The target was a bacterial DUF4258 domain-containing protein.

Target sequence: MLEPPGLRFIRAHVRAKRYRLTTHATTVRLERSITIPALERALLTGEIIERYPHDRPYPSCLVFGWLASGDPLHVVCSRGNIEPALRIVTLYEPEDALWGSDYKTRKVRK

Starting nanobody, numbered sequentially along the chain: EVQLVESGGGLVQPGGSLRLSCTTSTSYFSIYFMGWYRQAPGKQRELVASILDDGDTDYADSMKGRFTISRDNARNTVFLEMNNLTTEDTAVYYCNALFLHRGDTKGDYWGQGTQVTVSS

The predicted pose of the binder on its target:
């Protein structure tokens, strides 16, 4: 079975432009005025903070990175069987209601 | 509250065809994945076909060429066209949808299942 994408896999595919955004991820990116270079920078300099080996249809992970504005960005990346194997599933700025001040730790829902 | 409403199951003779459909009750969330699974008595639930929000499809090997999945994003509906049915296709068919919310992939929803019976 496939494993979630690791940082080396993600960065290699981003540098090579061998990745694809889902329709959802494209919509969110445009709504938030996040440029492709900004997304790529966050992925190239970010870190994996969660892994989802049982995600369907493909295993995925959560990358935390920074926008040039200093705002945090979370990007969900998956590794699948269909080229390009790296897919950007969704992205968002982590909400304080759901994430701690480090943007890496989930808050317990009250 | 998200509900998936399945229809189109029933009794059909070998060699026959059925078209299953599944409609979600909400349009507030992006639907990333829609798919059909099936479970025959005494067997594990298995993927039949799936379709992503960009139109990318996947089929179990035994269904290729006989089954076609499609989706109507405007109506949040997925279809499964099943042709050349055999008794081995007898199962309960389940619709599954994964909804993307702003911070996660939570929103994994299943329909109640629809029975497909292929019998001569």
């Amino acid at each position: 079975m496939l494993e979630p994408p690791g940082l080396r896999f993600i960065r290699a595919h981003v540098r090579a432009k061998r990745y694809r955004l889902t329709t959802h991820a494209t919509t969110v990116r445009l709504e938030r005025s996040i440029t492709i270079p900004a997304l790529e920078r966050a992925l190239l300099t970010g870190e994996i903070i969660e892994r989802y080996p049982h995600d369907r249809p493909y295993p995925s992970c959560l990358v935390f990175g920074w926008l040039a504005s200093g705002d945090p960005l979370h990007v969900v990346c998956s590794r699948g069987n269909i080229e390009p194997a790296l897919r950007i599933v969704t992205l968002y700025e982590p909400e304080d209601a759901l994430w701690g001040s480090d943007y890496k730790t989930r808050k317990v829902r009250k | 509250e998200v509900q998936l409403v399945e229809s189109g199951g029933g009794l059909v003779q070998p060699g026959g065809s059925l078209r299953l459909s599944c409609t979600t009750s909400t349009s507030y969330f992006s639907i990333y994945f829609m798919g059909w699974y099936r479970q025959a008595p005494g067997k594990q639930r298995e993927l039949v076909a799936s379709i992503l929000d960009d139109g990318d499809t996947d089929y179990a090997d035994s269904m290729k060429g006989r089954f076609t999945i499609s989706r109507d994003n405007a109506r949040n509906t997925v279809f499964l066209e099943m042709n050349n049915l055999t008794t081995e296709d007898t199962a309960v068919y389940y619709c599954n949808a994964l909804f993307l919310h702003r911070g996660d992939t939570k929103g994994d929803y299943w329909g109640q299942g629809t029975q497909v019976t292929v019998s001569s």

Every structure here was computed, and every verdict on binding comes from assessing those predicted interfaces, with nothing measured.

## Step 1: Positions 96 and 104

We begin with Asn96→Ile/Asp104→Tyr in CDR3, which hurt predicted binding relative to the starting design, our first parent. Asn96 had hydrogen-bonded to the target's Arg56, while Asp104 only grazed its Tyr92. The variant could not be placed reliably on the target. Isoleucine's side chain cannot form that hydrogen bond, a plausible cost, but the tyrosine may also have contributed. We kept the parent.

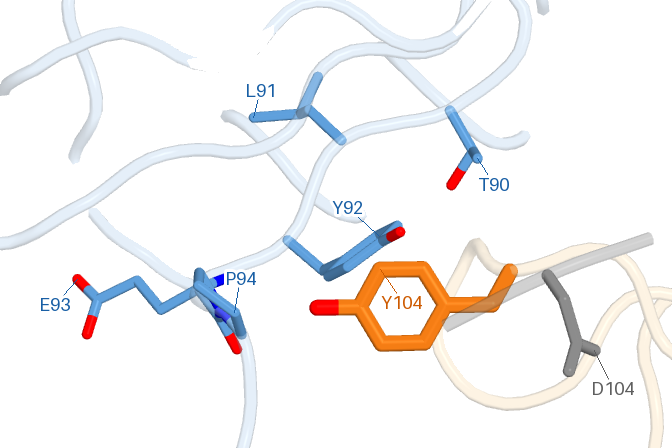
Asp104→Tyr is overlaid on the parent's pose near the target's Tyr92 and Glu93, with the old side chain gray, the new one orange and target residues blue. Throughout, dashed lines are the polar contacts of just the one model drawn; only those that persist from model to model count as bonds in the text.

## Step 2: Position 100

In the Leu100→Lys variant, the modelled bond with the target was weaker than in the parent. This CDR3 leucine had rested against the target's His24 and Val89, and with lysine no dependable pose emerged. The likely problem was putting a charge where a nonpolar side chain had been packing, so leucine stayed.

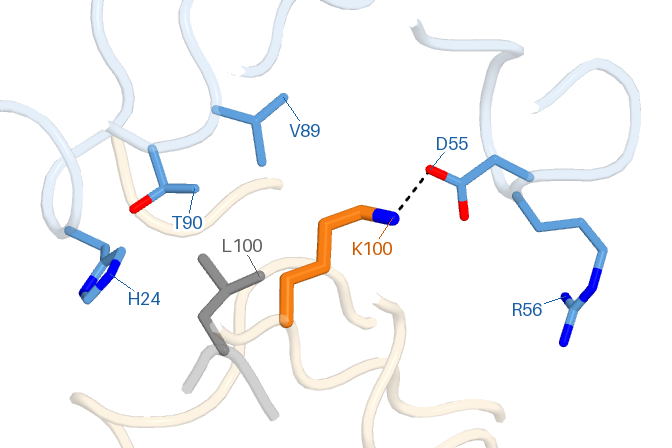
Leu100→Lys is shown with the target's His24, Val89 and Thr90.

## Step 3: Positions 33 and 54

With Phe33→Pro/Asp54→Glu, the prediction was that binding would be compromised. Phe33 in CDR1 had lain against the target's Pro57, and Asp54 in CDR2 had formed salt bridges to its Arg20 and Arg87. The new binding position was uncertain. Proline removes the aromatic ring and constrains the backbone, while glutamate keeps the charge but holds it farther out. Either could have been responsible, and neither was kept.

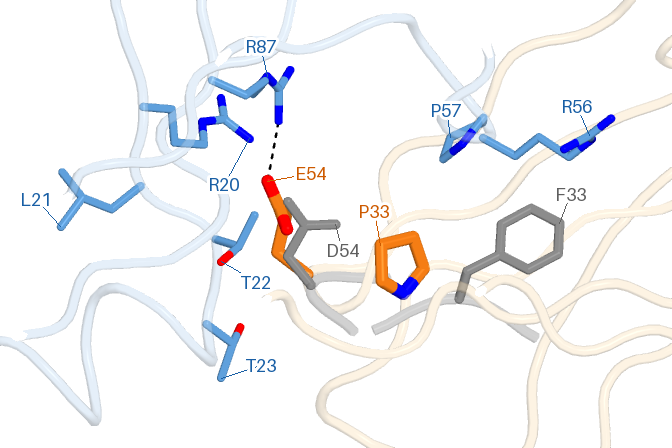
Phe33→Pro/Asp54→Glu appears beside the target's Pro57, Arg20 and Arg87.

## Step 4: Positions 57 and 102

For Thr57→Ile/Arg102→Phe, computed affinity diminished versus the parent. Thr57 in CDR2 had scarcely reached the target's Ile82, and Arg102 in CDR3 had sat near a like charge, the target's Arg32. You might expect removing that repulsion to help, yet the model found no convincing arrangement for the complex. The old contacts do not explain the loss, and we dropped the pair.

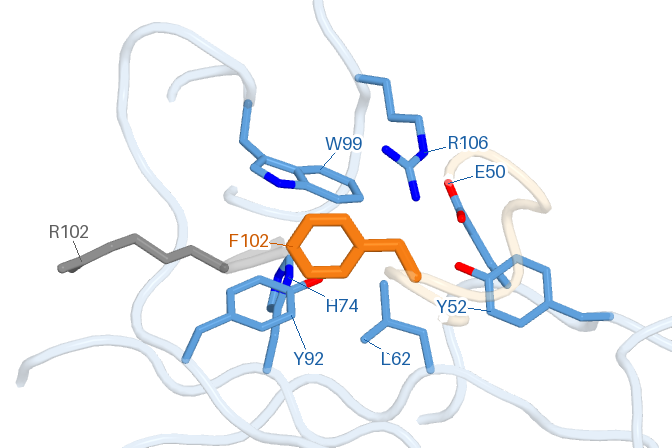
Arg102→Phe is superimposed on the parent's pose, with the target's Tyr52, Tyr92 and Trp99.

## Step 5: Positions 32 and 56

With the parent as the baseline, Tyr32→Val/Asp56→Phe left predicted affinity about level. In CDR1, Tyr32 had touched the target's Thr22, Pro57 and Val89, whereas the smaller valine touched Thr22 and His24. In CDR2, Asp56 had salt bridges to the target's Arg20 and Arg87, and phenylalanine instead leaned on both arginines and on Pro84.

Elsewhere, the binder's Phe33, Tyr37 and Leu47 gained packing against the target's Val89, Arg56 and Tyr58, respectively. But Tyr37 and Asn96 lost their hydrogen bonds to Arg56, and Asp54 lost its bridge to Arg87. New packing apparently offset the lost polar contacts, and the parent stood.

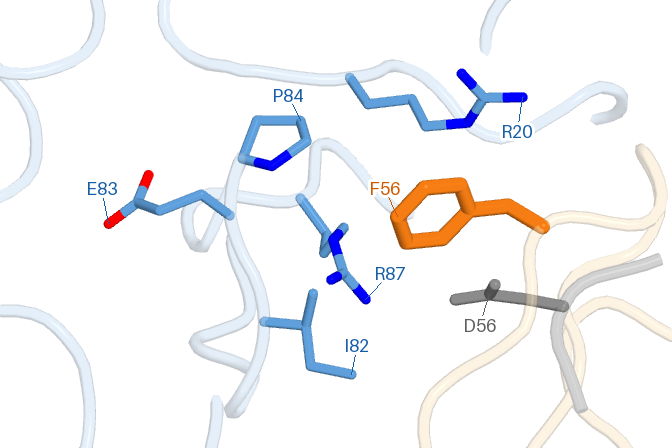
Asp56→Phe is drawn among the target's Arg20, Pro84 and Arg87.

## Step 6: Position 53

Asp53→Ala was expected to leave the binder holding the target less tightly. The CDR2 aspartate had nestled against the target's Thr23, and the alanine variant had no well-defined pose. Since this mutation came alone, we can infer that a methyl group did not supply the reach or polarity needed there. Aspartate stayed.

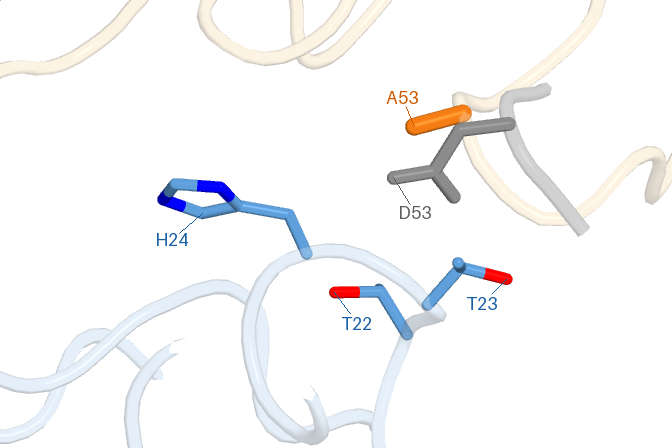
Asp53→Ala sits beside the target's Thr22, Thr23 and His24.

## Step 7: Positions 53 and 56

Next we evaluated Asp53→Leu/Asp56→Gln, which hurt modelled binding. The parent's contact with the target's Thr23 and its bridges from Asp56 to Arg20 and Arg87 gave way to an uncertain placement. Two negative charges had left a loop facing arginines. Because position 56 had tolerated a neutral residue in step 5, position 53 is the stronger suspect, though the pair cannot prove it. Neither mutation went forward.

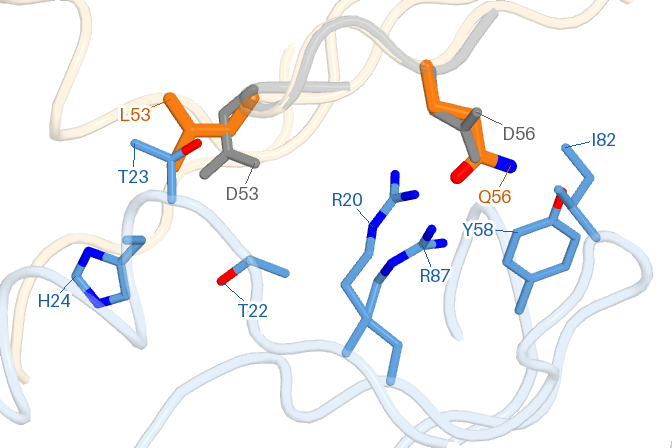
Asp53→Leu/Asp56→Gln is laid over the parent's pose near the target's Thr23, Arg20 and Arg87.

## Step 8: Position 105

In the Thr105→Ile variant, the predicted association was weaker than the parent's. This CDR3 threonine had no consistent contact with the target, yet with isoleucine the complex could not be modelled with confidence. Contacts offer no explanation here, although an effect on loop shape is conceivable. Threonine remained.

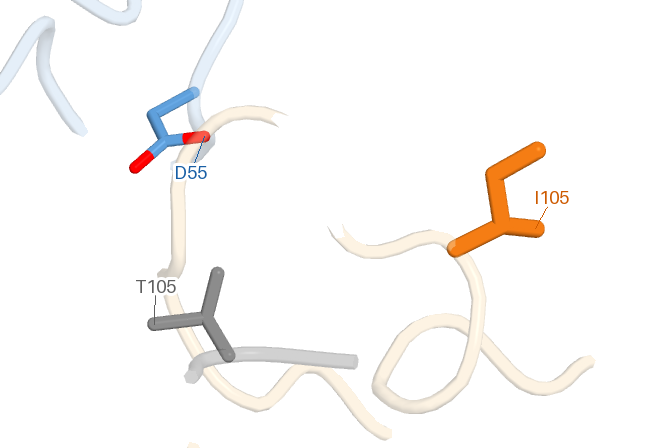
Thr105→Ile is placed on the parent's pose, with the target's Asp55.

## Step 9: Positions 53 and 100

If Asp53→Ser/Leu100→Ile were made, the calculation said, binding would probably suffer. Asp53 had met the target's Thr23, and Leu100 its His24 and Val89, but the variant found no secure position. Serine is shorter and uncharged, and isoleucine branches closer to the backbone than leucine, so either might have spoiled the fit. Both were set aside.

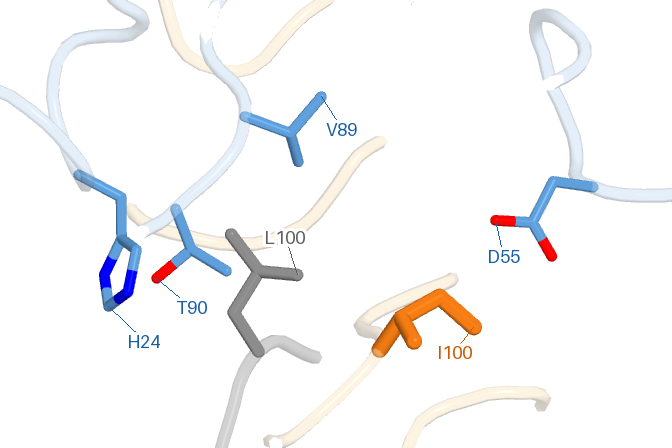
Leu100→Ile is overlaid on the parent's pose next to the target's His24 and Val89.

## Step 10: Positions 98 and 104

For Leu98→Asp/Asp104→Ile, predicted affinity fell below the parent's. In CDR3, Leu98 had pressed against the target's Arg56, and Asp104 had just brushed Tyr92. An aspartate near an arginine sounds attractive, but no trustworthy pose resulted. That arginine already had a salt bridge from the binder's Asp108, so a nonpolar neighbor may have served it better. The change at 104 clouds that reading, and the parent was retained.

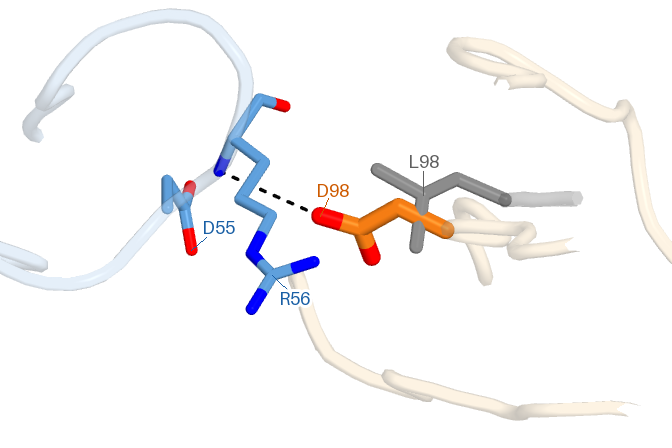
Leu98→Asp is shown with the target's Asp55 and Arg56.

## Step 11: Positions 32 and 98

Against the same baseline, Tyr32→Asn/Leu98→Phe lowered computed affinity. Tyr32 had spanned the target's Thr22, Pro57 and Val89, with Leu98 against Arg56, and the variant's placement was unresolved. Asparagine offers much less packing surface, and phenylalanine may have been too bulky beside the arginine. We cannot separate those effects, and we kept neither mutation.

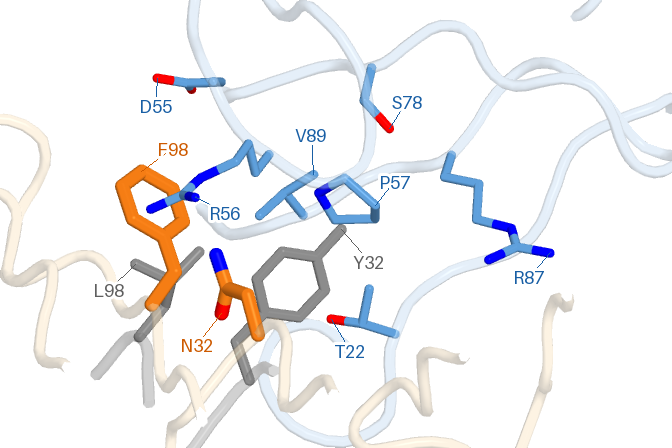
Tyr32→Asn/Leu98→Phe appears with the target's Thr22, Arg56, Pro57 and Val89.

## Step 12: Positions 33 and 98

Phe33→Tyr/Leu98→Val left the binder gripping the target more tightly in the prediction. Tyrosine preserved the ring's contact with the target's Pro57, a natural pairing of aromatic and proline rings. Valine, shorter than leucine, now only skimmed Arg56. No new contact accounted for the gain, and neither mutation had been tested alone. Together they gave us the new parent.

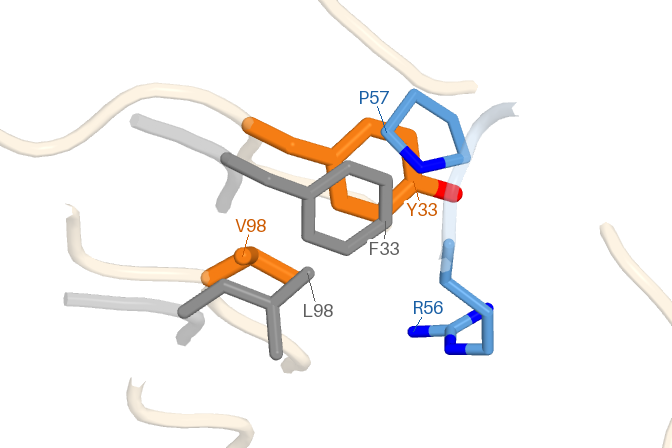
Phe33→Tyr/Leu98→Val is drawn against the target's Arg56 and Pro57.

## Step 13: Positions 54 and 104

We then evaluated Asp54→Ala/Asp104→Val, which hurt predicted binding severely. In this parent, Asp54 bridged the target's Arg20 and Arg87, while Asp104 lay against Tyr92 and formed a salt bridge with the target's Arg106. Neither replacement can pair with a charge, and the variant had no credible pose. Losing those bridges together was a likely cause, so both aspartates stayed.

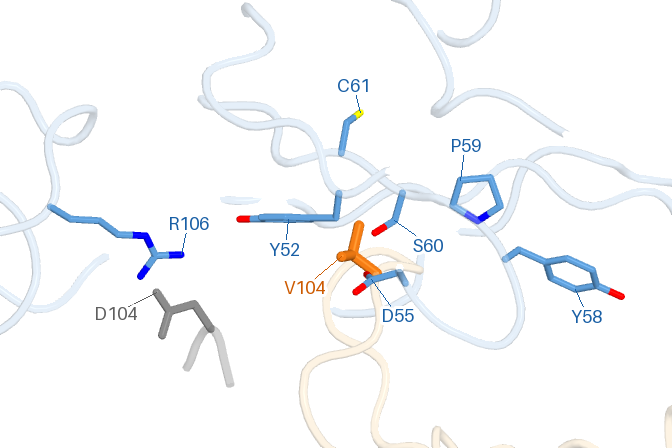
Asp104→Val is superimposed on the parent's pose, with the target's Tyr52, Asp55 and Arg106.

## Step 14: Position 53

In the Asp53→Ser variant, modelled binding was far weaker than in the parent. Asp53 by now hydrogen-bonded to the backbone of the target's Thr23, and with serine the binder's position became doubtful. Serine can hydrogen-bond too, so polarity alone was evidently insufficient. Taken with the alanine and leucine variants, this suggests that the site needed the carboxylate's reach and charge. We kept aspartate.

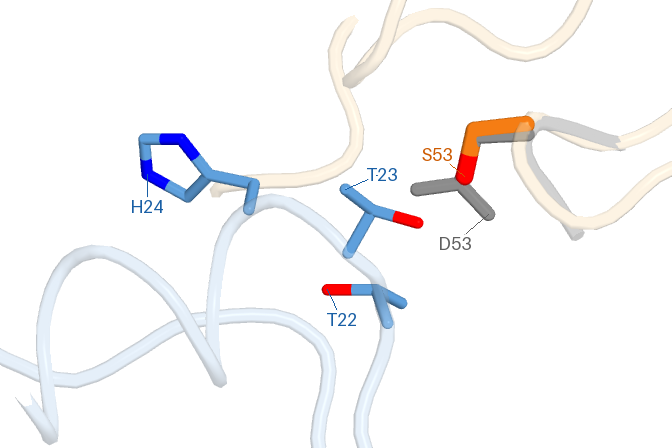
Asp53→Ser is laid over the parent's pose beside the target's Thr22, Thr23 and His24.

## Step 15: Positions 29 and 104

With Phe29→Ser/Asp104→Pro, the model indicated that binding would be greatly improved. Position 29 in CDR1 made no lasting target contact before or after. Pro104 still rested on the target's Tyr92, although the bridge to Arg106 was gone. The binder's Leu52 and Asp58 gained contact with the target's Ile82, and Val98 with Pro57, while Ser30 left His24.

Proline may have steadied CDR3 in a favorable shape, which tyrosine, isoleucine and valine would not do in the same way. But all those variants carried second mutations, and here Ser29 could have helped indirectly. The gain also points toward Asp54 as the costlier loss in step 13. This pair entered the parent.

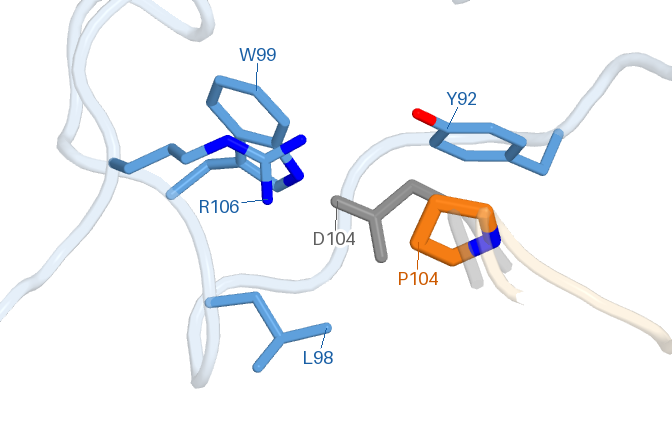
Asp104→Pro is shown near the target's Tyr92, Trp99 and Arg106.

## Step 16: Positions 32 and 102

For Tyr32→Val/Arg102→Tyr, predicted affinity dropped sharply from the parent's. Valine kept the contact with the target's Thr22 but lost Pro57. Arg102 had by now formed a salt bridge with the target's Glu31, and tyrosine found no steady partner. The binder's Tyr37 and Trp110 gained packing on Arg56, and Asp53 a hydrogen bond to the His24 backbone. However, Leu52, Val98 and Leu100 parted from the target's Ile82, Pro57 and Thr22, respectively.

Val32 had been tolerated in step 5, which casts suspicion on the lost bridge, although both the background and the accompanying mutation differed. The parent stood.

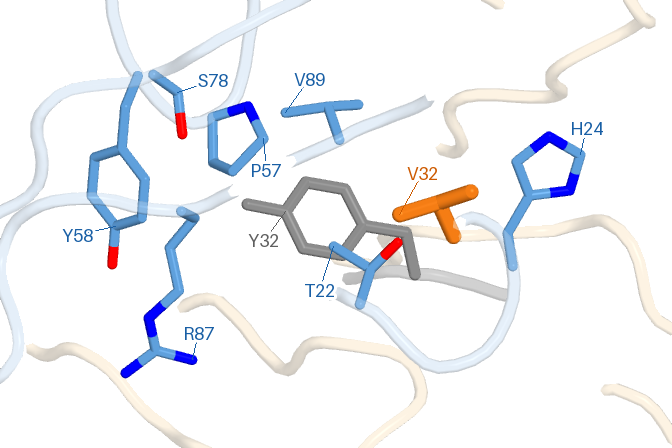
Tyr32→Val appears with the target's Thr22, Pro57 and Val89.

## Step 17: Position 98

With the parent as the baseline, Val98→Leu raised computed affinity. Valine had touched the target's Pro57, and the longer leucine lay against Arg56. Farther along CDR3, His101 gained a backbone hydrogen bond to the target's Thr90, and Arg102 packed against Val28 and Tyr92. Meanwhile, the binder's Leu52, Asp56 and Asp58 all lost touch with Ile82.

A better-seated CDR3 apparently outweighed those losses. This return to the original leucine was carried forward, and it hints that Tyr33 drove the gain in step 12, though in a different background.

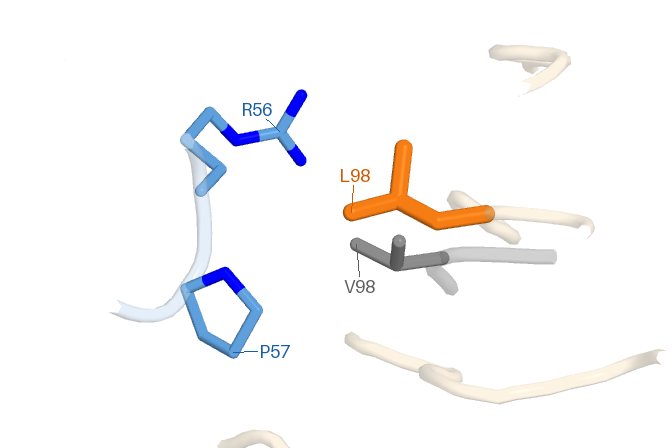
Val98→Leu is drawn beside the target's Arg56 and Pro57.

## Step 18: Positions 56 and 105

Asp56→Val/Thr105→Asn was expected to leave the binder attached about as tightly as before. Position 56 exchanged a salt bridge with the target's Arg87 for nonpolar contact with Ile82. Position 105 had no regular partner with either side chain, and Arg102 lost its packing on the target's Val28 and Tyr92. As in step 5, packing seemed able to stand in for charge at 56. With no clear gain, we kept the parent.

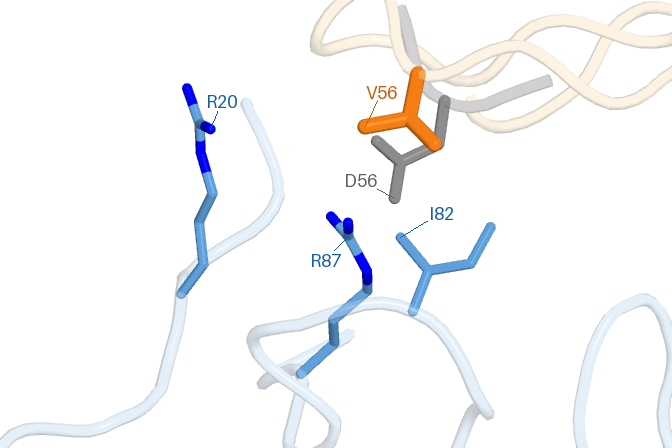
Asp56→Val is shown among the target's Arg20, Ile82 and Arg87.

## What this target wanted

The best design was the one from step 17, differing from the start by Phe29→Ser/Phe33→Tyr/Asp104→Pro. It was predicted to bind far better than the starting nanobody, with moderate confidence in its modelled interface.

Final sequence: EVQLVESGGGLVQPGGSLRLSCTTSTSYSSIYYMGWYRQAPGKQRELVASILDDGDTDYADSMKGRFTISRDNARNTVFLEMNNLTTEDTAVYYCNALFLHRGPTKGDYWGQGTQVTVSS

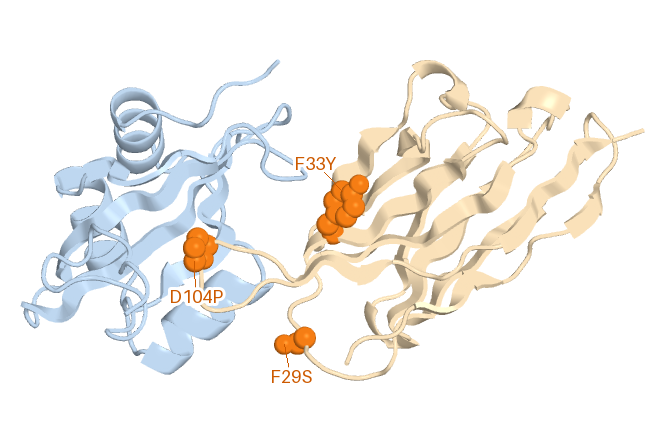
The whole final complex shows the target in pale blue and the binder in pale orange, with side chains that differ from the start as orange spheres.

The predictions favored an acidic CDR2, with Asp53 hydrogen-bonding to the target's Thr23 and Asp54 bridging Arg20 and Arg87. Position 56 was more forgiving, accepting hydrophobic residues in paired mutations. In CDR1, the favored design kept aromatic rings at 32 and 33 against the target's Pro57.

The target's Arg56 was a hub, taking hydrogen bonds from the binder's Tyr37 and Asn96, a salt bridge from Asp108 and packing from Leu98. The rest of CDR3 supplied Leu100 against the target's Thr22, His24 and Val89, backbone hydrogen bonds from His101, and salt bridges from Arg102 to Glu31 and from Lys106 to Asp55. Pro104, which arrived together with Ser29, lay against the target's Tyr52 and Tyr92.

The clearest things to avoid, judging by the predictions for single mutations, were alanine or serine at 53, lysine at 100, isoleucine at 105 and shortening Leu98 to valine. Paired mutations also argued, less directly, against replacing Asp54 or Asn96, or exchanging Arg102 for an aromatic residue.